Researcher: The target is a DUF6457 domain-containing protein from Actinomycetes: MRGDETEKMAAMNRWLDAVCAELEVDRSVMDANSAALLRLISDVAHGPSRPGAPLTAFLVGLAGASAPGPAAPAVGERIEKVSRLVESWPGAGAPA

The starting antibody Fv is: VH: EVKLVESGEGLVKPGGSLKLSCAASGFILEDSYTSWVRQTPEKRLDWVAYIGRERNNIYYADTVKGRFTISRDNARNTLYLQMSSLKSEDTAMYYCTREEGYYIDDEGFVWGTGTTVTVSS VL: DIVMTQSQKFMSTSVGDRVSVTCKASQNLLDSVAWYQQKSGQSPKVVIYSASSRYSGVPDRFTGSGSGTDFTLTISNVQSEDLAEYFCHQDYTQPRTFGGGTKLEIK

Predicted starting complex, target first:
Amino acid sequence: MRGDETEKMAAMNRWLDAVCAELEVDRSVMDANSAALLRLISDVAHGPSRPGAPLTAFLVGLAGASAPGPAAPAVGERIEKVSRLVESWPGAGAPA
Amino acid sequence: EVKLVESGEGLVKPGGSLKLSCAASGFILEDSYTSWVRQTPEKRLDWVAYIGRERNNIYYADTVKGRFTISRDNARNTLYLQMSSLKSEDTAMYYCTREEGYYIDDEGFVWGTGTTVTVSS
Amino acid sequence: DIVMTQSQKFMSTSVGDRVSVTCKASQNLLDSVAWYQQKSGQSPKVVIYSASSRYSGVPDRFTGSGSGTDFTLTISNVQSEDLAEYFCHQDYTQPRTFGGGTKLEIK
């Protein structure tokens, strides 16, 4: 990891701490899933849809929060599910 | 230093086959988003094929579907384009490219130096 | 596929002038457009990304503008080394697609 990436991750974590405090959201879901989610978002932006990448993260969170059981593994499972969708996506003009 | 160097140039008859290689250095292809793009003699840039971080995230231009195959050898850090059933319209300079940017950022393509494919009788 | 249209194939200008190259997309791309410069005998090089951000090392005289479907690359105080072909390019979705190119000639 380059030094500028380490600083970017630290700045990101300070921001996320503030967001979680403002929204009263437990940090643990992000701690468990942030790396996998960042990789998913990168795959979406570089493949299916660049503007869809942050919206995909929102939908994963929404679906994970609606699932029964602990949020951290529920979100993790949805990340994996959408990752498989990206891998199988046939490109522009494919059915949703 | 990020570098992409294509090889495999050739003169091929219509219906023939050719395999292009792209040696990557300064980054890991397996973690990258890479494509083959060709430039026709008329200078038009045509995207040809894309391979994402996972091998089954692969897209082809309609004009090459069923005839071309993009692949990656992770151990050799090399991207390939296997071309078959070649047509005169496939004549072009072929570039391999890598998308730049951190996560969702886009900072354009890094382009290789290009390799020439000529299809003529 | 997303069609990128550069309606002008050639543009002629003089050193010191201002020139604008235009590009129209077949759908709303937000700011997911880049501009490439290709000089004779070279591979294309990015000059503008995200519609308006200059790539590292690109002179201030290169300016990108627009969003949605209409995009413009403006070169002010044109220099002789700006003789090149210019392509717009979308990175909104795969497959990435290019405009047909605009060749800038310097008198």

Where do they meet?

Modeller: Mainly along the target helix bearing Ser42, Asp43 and His46, and the loop leading to Arg50. All structures and binding effects here are computed predictions, with nothing measured experimentally. Numbering is sequential along each chain; antibody residues carry VH or VL, and the rest are the target's.

Researcher: What happens with VH Asn57Gly, Glu100Tyr and Tyr102Asn, plus VL Arg96Glu?

Modeller: The predicted effect is strongly negative. Originally, VH Asn57 in CDR-H2 rests against Glu87, and VL Arg96 in CDR-L3 hydrogen-bonds to the His46 backbone. This candidate has no reliable placement, so its new contacts are unknown.

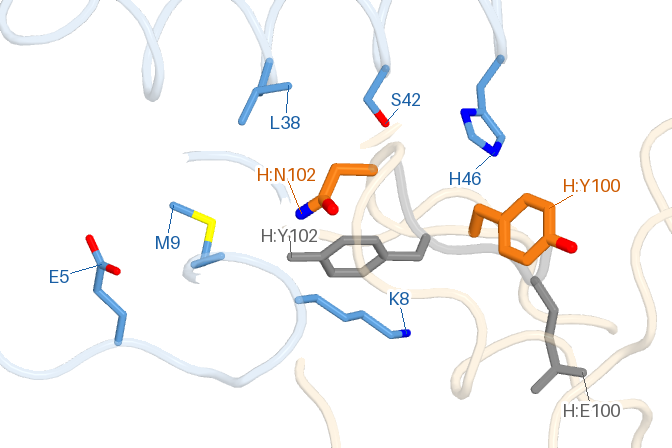
VH Tyr102Asn and Glu100Tyr near Lys8, Ser42 and His46, with old side chains gray, new ones orange and target residues blue. Throughout, dashed lines are the polar contacts of just the one model drawn; some don't hold up in repeat predictions, and the text doesn't count them.

Researcher: And VH Tyr33Phe, Tyr59Glu and Glu99Asp with VL Asp91Ser?

Modeller: Strongly negative in the prediction, with no dependable pose. The swaps remove the CDR-H1 hydroxyl of VH Tyr33, which bonded to Ser42 and Asp43, and the VL Asp91 charge that paired with Arg50. Either loss could contribute.

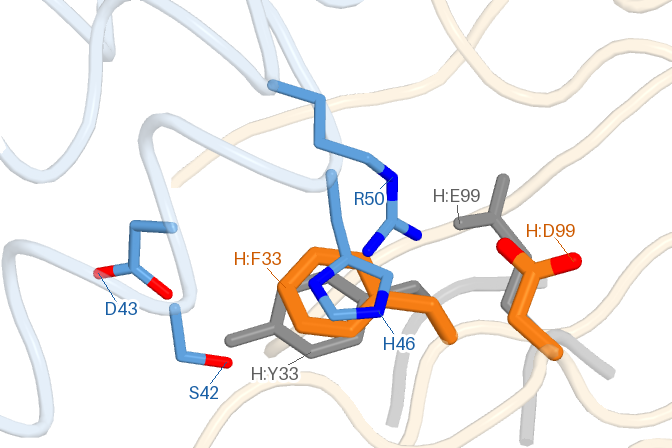
VH Tyr33Phe and Glu99Asp beside Ser42, Asp43, His46 and Arg50.

Researcher: What about VH Tyr33Leu, Asn57Ile, Glu99His and Asp105Trp?

Modeller: The predicted effect is negative. The pose shifts, and VH Leu33 and His99 lie against His46 without their predecessors' hydrogen bonds. VH Ile57 makes wider contact, but that apparently cannot replace the polar interactions.

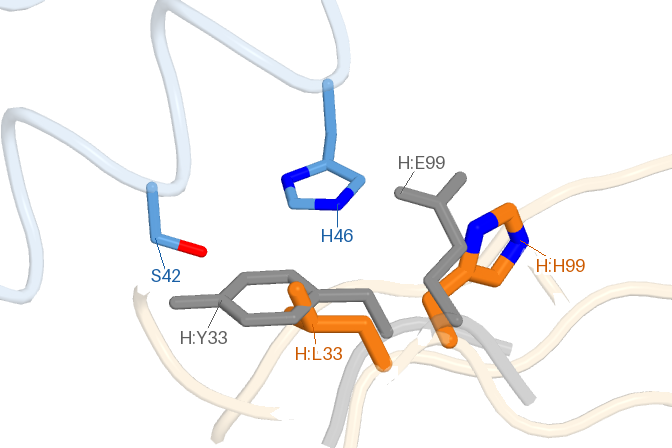
VH Tyr33Leu and Glu99His near Ser42 and His46, with the old binder overlaid on the new pose.

Researcher: VH Glu54Ser with VL Asp91Glu, Tyr92Phe and Thr93Arg?

Modeller: The predicted effect is positive, making this the current lead. In CDR-H2, VH Ser54 hydrogen-bonds to Glu87, which the old glutamate did not engage and may have repelled. VL Phe92 keeps the backbone bond to Arg50, while VL Arg93 loses threonine's bond to Pro48. The pose shifts, and Arg50 pairs with VH Glu100 instead of VH Glu99 and VL Asp91. No swap earns the credit alone.

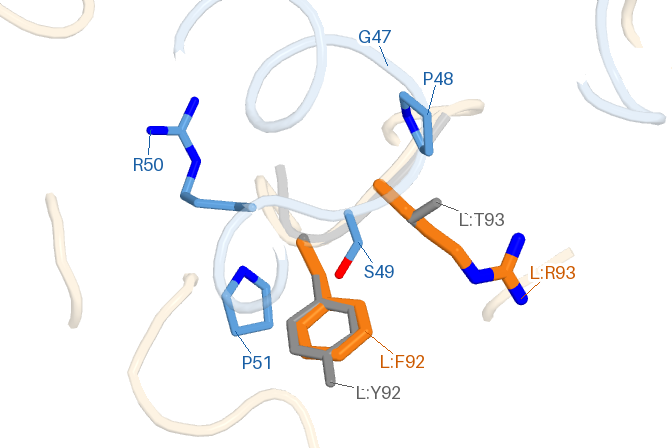
VL Tyr92Phe and Thr93Arg alongside Gly47 through Pro51.

Researcher: How does VH Glu99Asn fare on that lead?

Modeller: Its predicted effect is negative. This CDR-H3 glutamate hydrogen-bonds to His46, whereas asparagine only grazes it, suggesting that reach, charge or both matter.

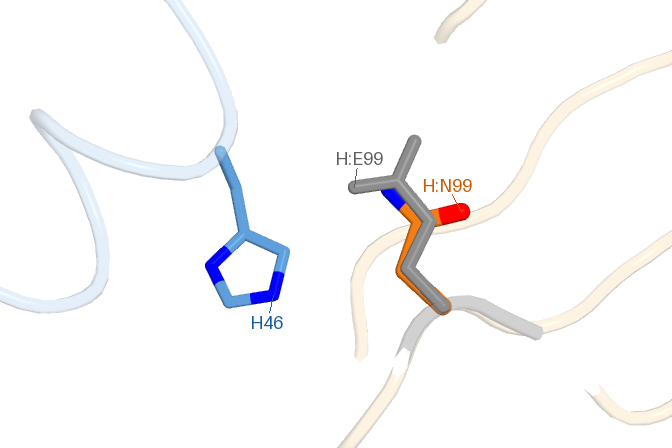
VH Glu99Asn beside His46.

Researcher: And VH Tyr102His?

Modeller: The prediction is neutral, so the lead stays. This CDR-H3 tyrosine lies against Ile41, Ser42, Ala45 and Arg50, while histidine merely brushes Glu5. The contacts don't explain why that loss is tolerated.

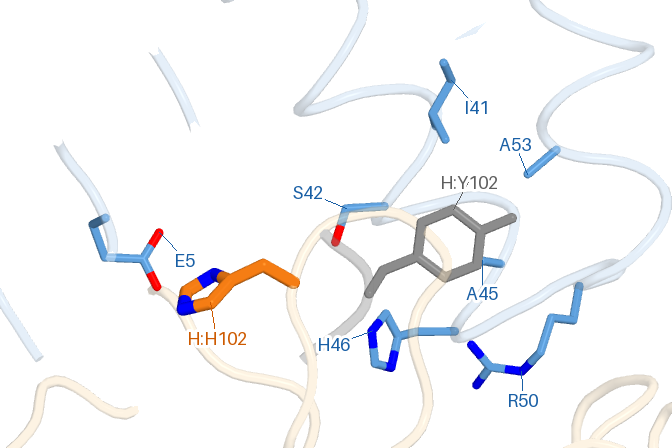
VH Tyr102His with Glu5, Ile41, Ser42, Ala45 and Arg50.

Researcher: VH Tyr59Pro, Glu99Gln and Tyr103His, plus VL Phe92Leu?

Modeller: A strongly negative predicted effect, with no trustworthy pose. The candidate replaces the glutamate bonded to His46 and rings that met Gly91, Leu38 and Pro51. Proline might also distort CDR-H2.

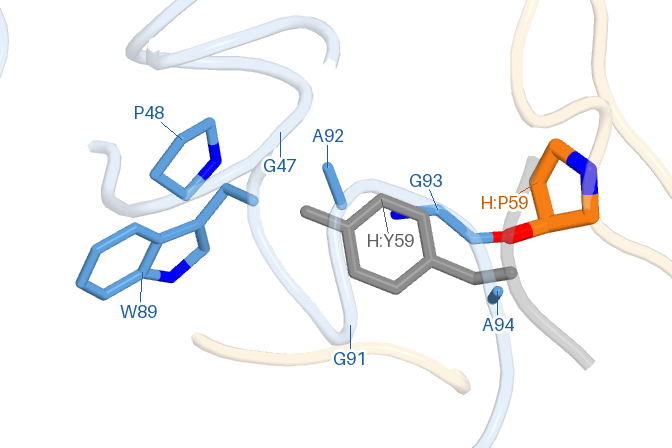
VH Tyr59Pro near Gly47, Trp89, Gly91 and Ala92.

Researcher: What of VH Ser54Glu, Asn57Leu and Phe109Ala with VL Glu91Asp?

Modeller: The predicted effect is neutral, and none is kept. VH Glu54 gives up the Glu87 bond, while VL Asp91 regains its Arg50 salt bridge as VH Glu100 loses its own. Gains and losses may cancel.

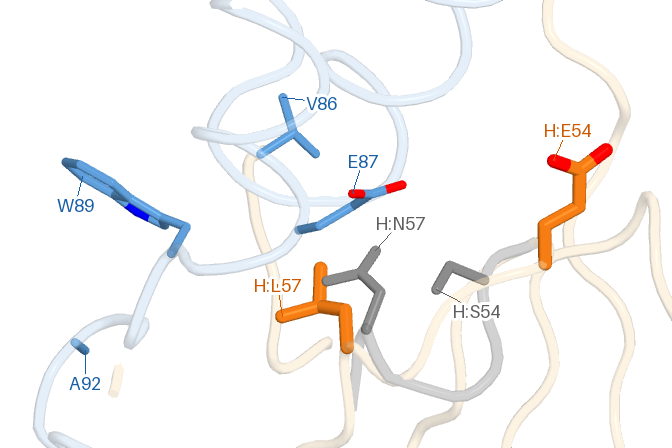
VH Asn57Leu and Ser54Glu near Val86, Glu87 and Trp89.

Researcher: VH Arg53Met?

Modeller: Predicted to be neutral, so arginine stays in CDR-H2. Methionine still leans on Arg39 but cannot form the Asp43 salt bridge. Relief from Arg39's like charge plausibly offsets that loss.

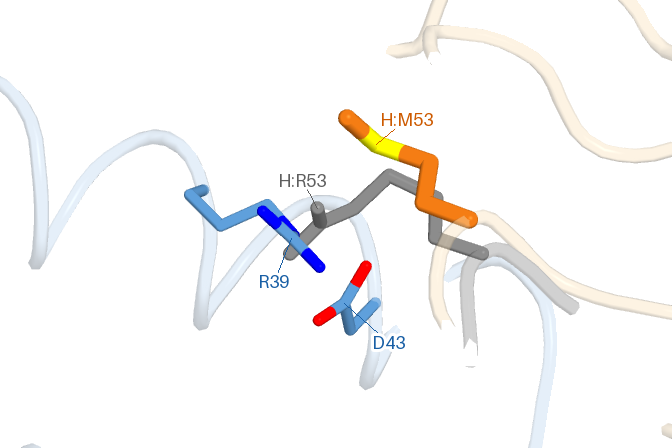
VH Arg53Met beside Arg39 and Asp43.

Researcher: VH Tyr33Gly, Asn57Asp and Tyr103His with VL Arg96Lys?

Modeller: Here the predicted effect is strongly negative, and the docking is uncertain. Glycine removes the ring that sat against Ser42, Asp43 and His46, a likely cost, though the other swaps may contribute.

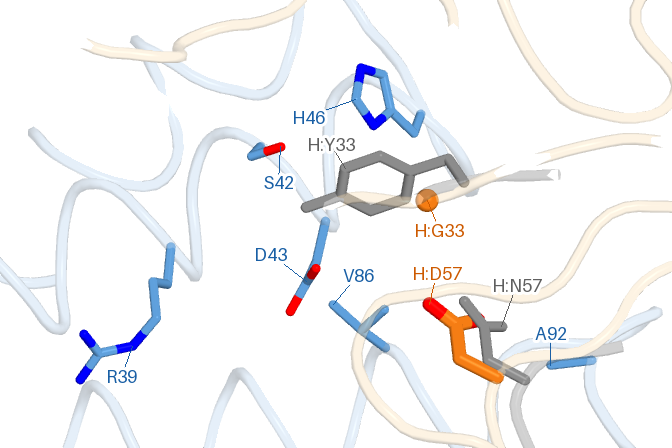
VH Tyr33Gly and Asn57Asp with Ser42, Asp43, His46 and Val86.

Researcher: What does VH Glu100Met do?

Modeller: It has a positive predicted effect and joins the current lead. The CDR-H3 glutamate paired with Arg50 and bonded through its backbone to His46; methionine only skims His46. Elsewhere, VL Arg96 regains its His46 backbone bond and VH Asp105 meets Lys8, so the benefit may be indirect.

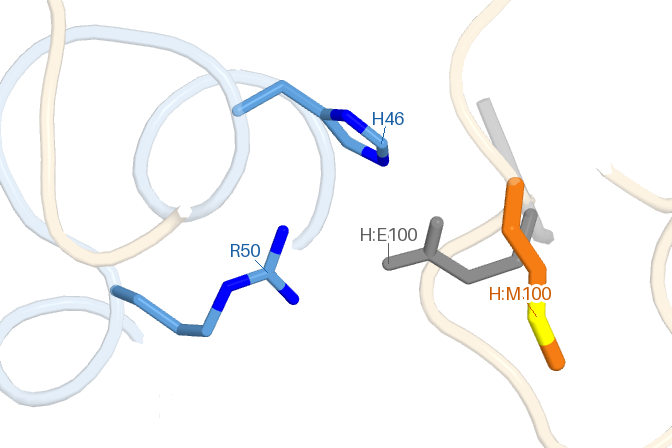
VH Glu100Met near His46 and Arg50.

Researcher: VH Arg53Lys and Tyr102Trp with VL Leu30Ile and Glu91Asp?

Modeller: The prediction is negative. VH Lys53 loses the Asp43 salt bridge yet keeps a positive charge near Arg39, possibly a poor trade. VH Trp102 exchanges Ile41 for Arg50, VL Ile30 retains Pro51, and VL Asp91 pairs with Arg50 without rescuing the candidate.

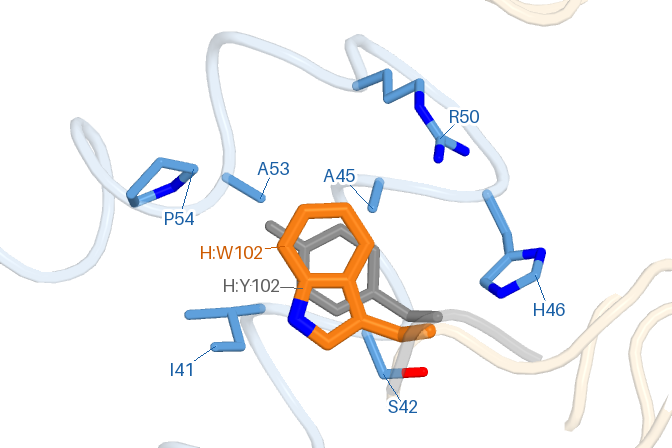
VH Tyr102Trp among Ile41, Ser42, Ala45 and Arg50.

Researcher: VH Asn56Arg, Glu107Arg and Phe109Asn with VL Ser32Asp?

Modeller: Together their predicted effect is positive, giving a new current lead. Glancing contacts become salt bridges: VH Arg56 in CDR-H2 with Glu87, and VL Asp32 in CDR-L1 with Arg50. The other swaps make no lasting target contact. Charge matching is a plausible explanation, though neither bridge is tested alone.

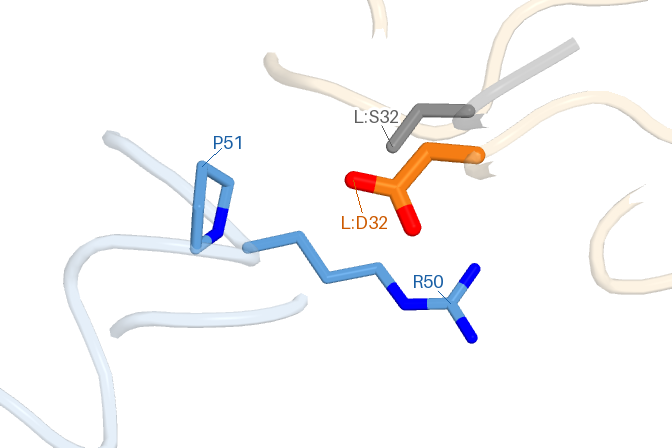
VL Ser32Asp beside Arg50 and Pro51.

Researcher: VH Ser54Arg, Asn57Leu and Gly108Asp, plus VL Arg96Tyr?

Modeller: That predicted effect is strongly negative. VH Arg54 loses serine's Glu87 bond, and VL Tyr96 bonds to Arg50 instead of the His46 backbone. VH Asp108 reaches Met1, apparently too little compensation.

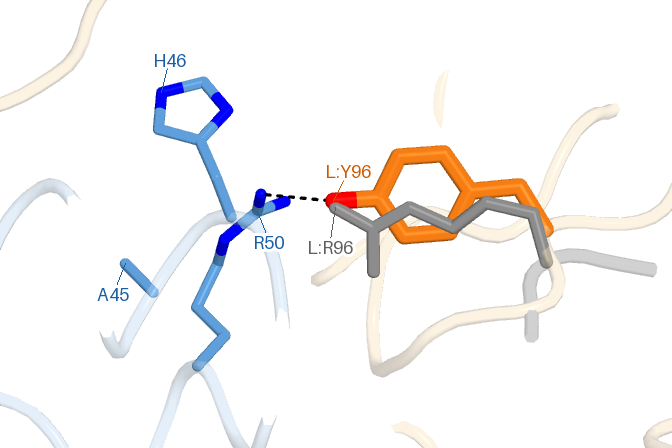
VL Arg96Tyr with Ala45, His46 and Arg50.

Researcher: How about VH Tyr33Trp and Asp106Gly with VL Phe92Tyr and Gln94Tyr?

Modeller: The prediction comes out strongly negative. VH Trp33 loses the Ser42 hydrogen bond, VH Gly106 forfeits a Lys8 salt bridge, and CDR-L3 loses backbone pairing with Gly47 and Arg50. These possible costs cannot be separated.

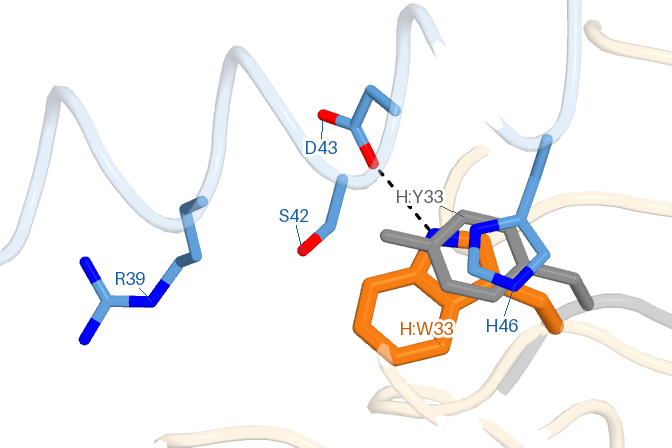
VH Tyr33Trp near Arg39, Ser42, Asp43 and His46.

Researcher: And VL Arg96Ile?

Modeller: The swap's predicted effect is negative. Isoleucine's side chain cannot donate arginine's hydrogen bond to the His46 backbone, and it holds no stable target contact. VH Ser54 also loses its Glu87 bond; both losses may matter.

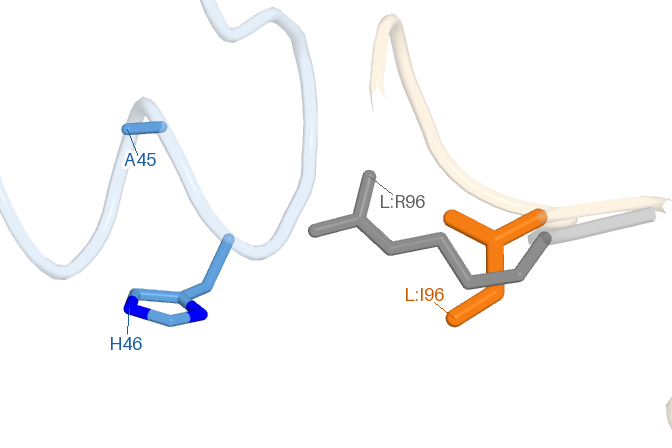
VL Arg96Ile near Ala45 and His46.

Researcher: Which design is best overall?

Modeller: The current lead, predicted to be far better than the start. It carries VH Glu54Ser, Asn56Arg, Glu100Met, Glu107Arg and Phe109Asn, with VL Ser32Asp, Asp91Glu, Tyr92Phe and Thr93Arg.

Its sequence is: VH: EVKLVESGEGLVKPGGSLKLSCAASGFILEDSYTSWVRQTPEKRLDWVAYIGRSRRNIYYADTVKGRFTISRDNARNTLYLQMSSLKSEDTAMYYCTREMGYYIDDRGNVWGTGTTVTVSS VL: DIVMTQSQKFMSTSVGDRVSVTCKASQNLLDDVAWYQQKSGQSPKVVIYSASSRYSGVPDRFTGSGSGTDFTLTISNVQSEDLAEYFCHQEFRQPRTFGGGTKLEIK

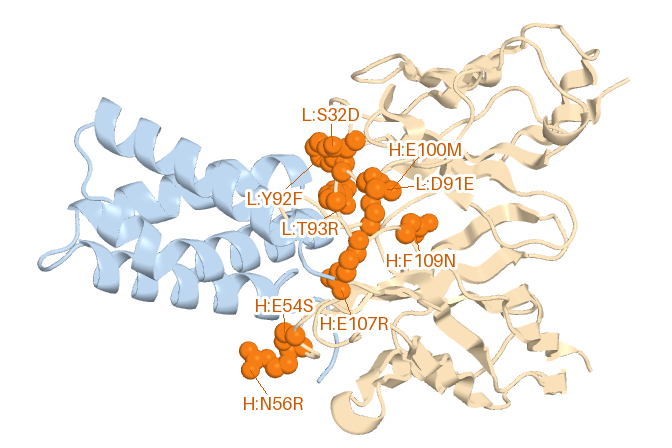
The whole final complex, target pale blue and binder pale orange, with side chains changed from the start as orange spheres.

Researcher: What does this target want from a binder?

Modeller: The predictions favor hydrogen bonds around His46, from glutamate at VH 99 and arginine at VL 96, each supported by a single swap. Grouped swaps suggest tyrosine at VH 33 for Ser42 and Asp43, serine at VH 54 and arginine at VH 56 for Glu87, and acids at VL 32 and 91 for Arg50. They also point to keeping CDR-L3's backbone paired with Gly47 and Arg50.

Not every salt bridge helps: methionine is favored over glutamate at VH 100 and matches arginine at VH 53. The predictions mainly discourage trading away the hydrogen bonds along Ser42, Asp43 and His46, even for new contacts elsewhere.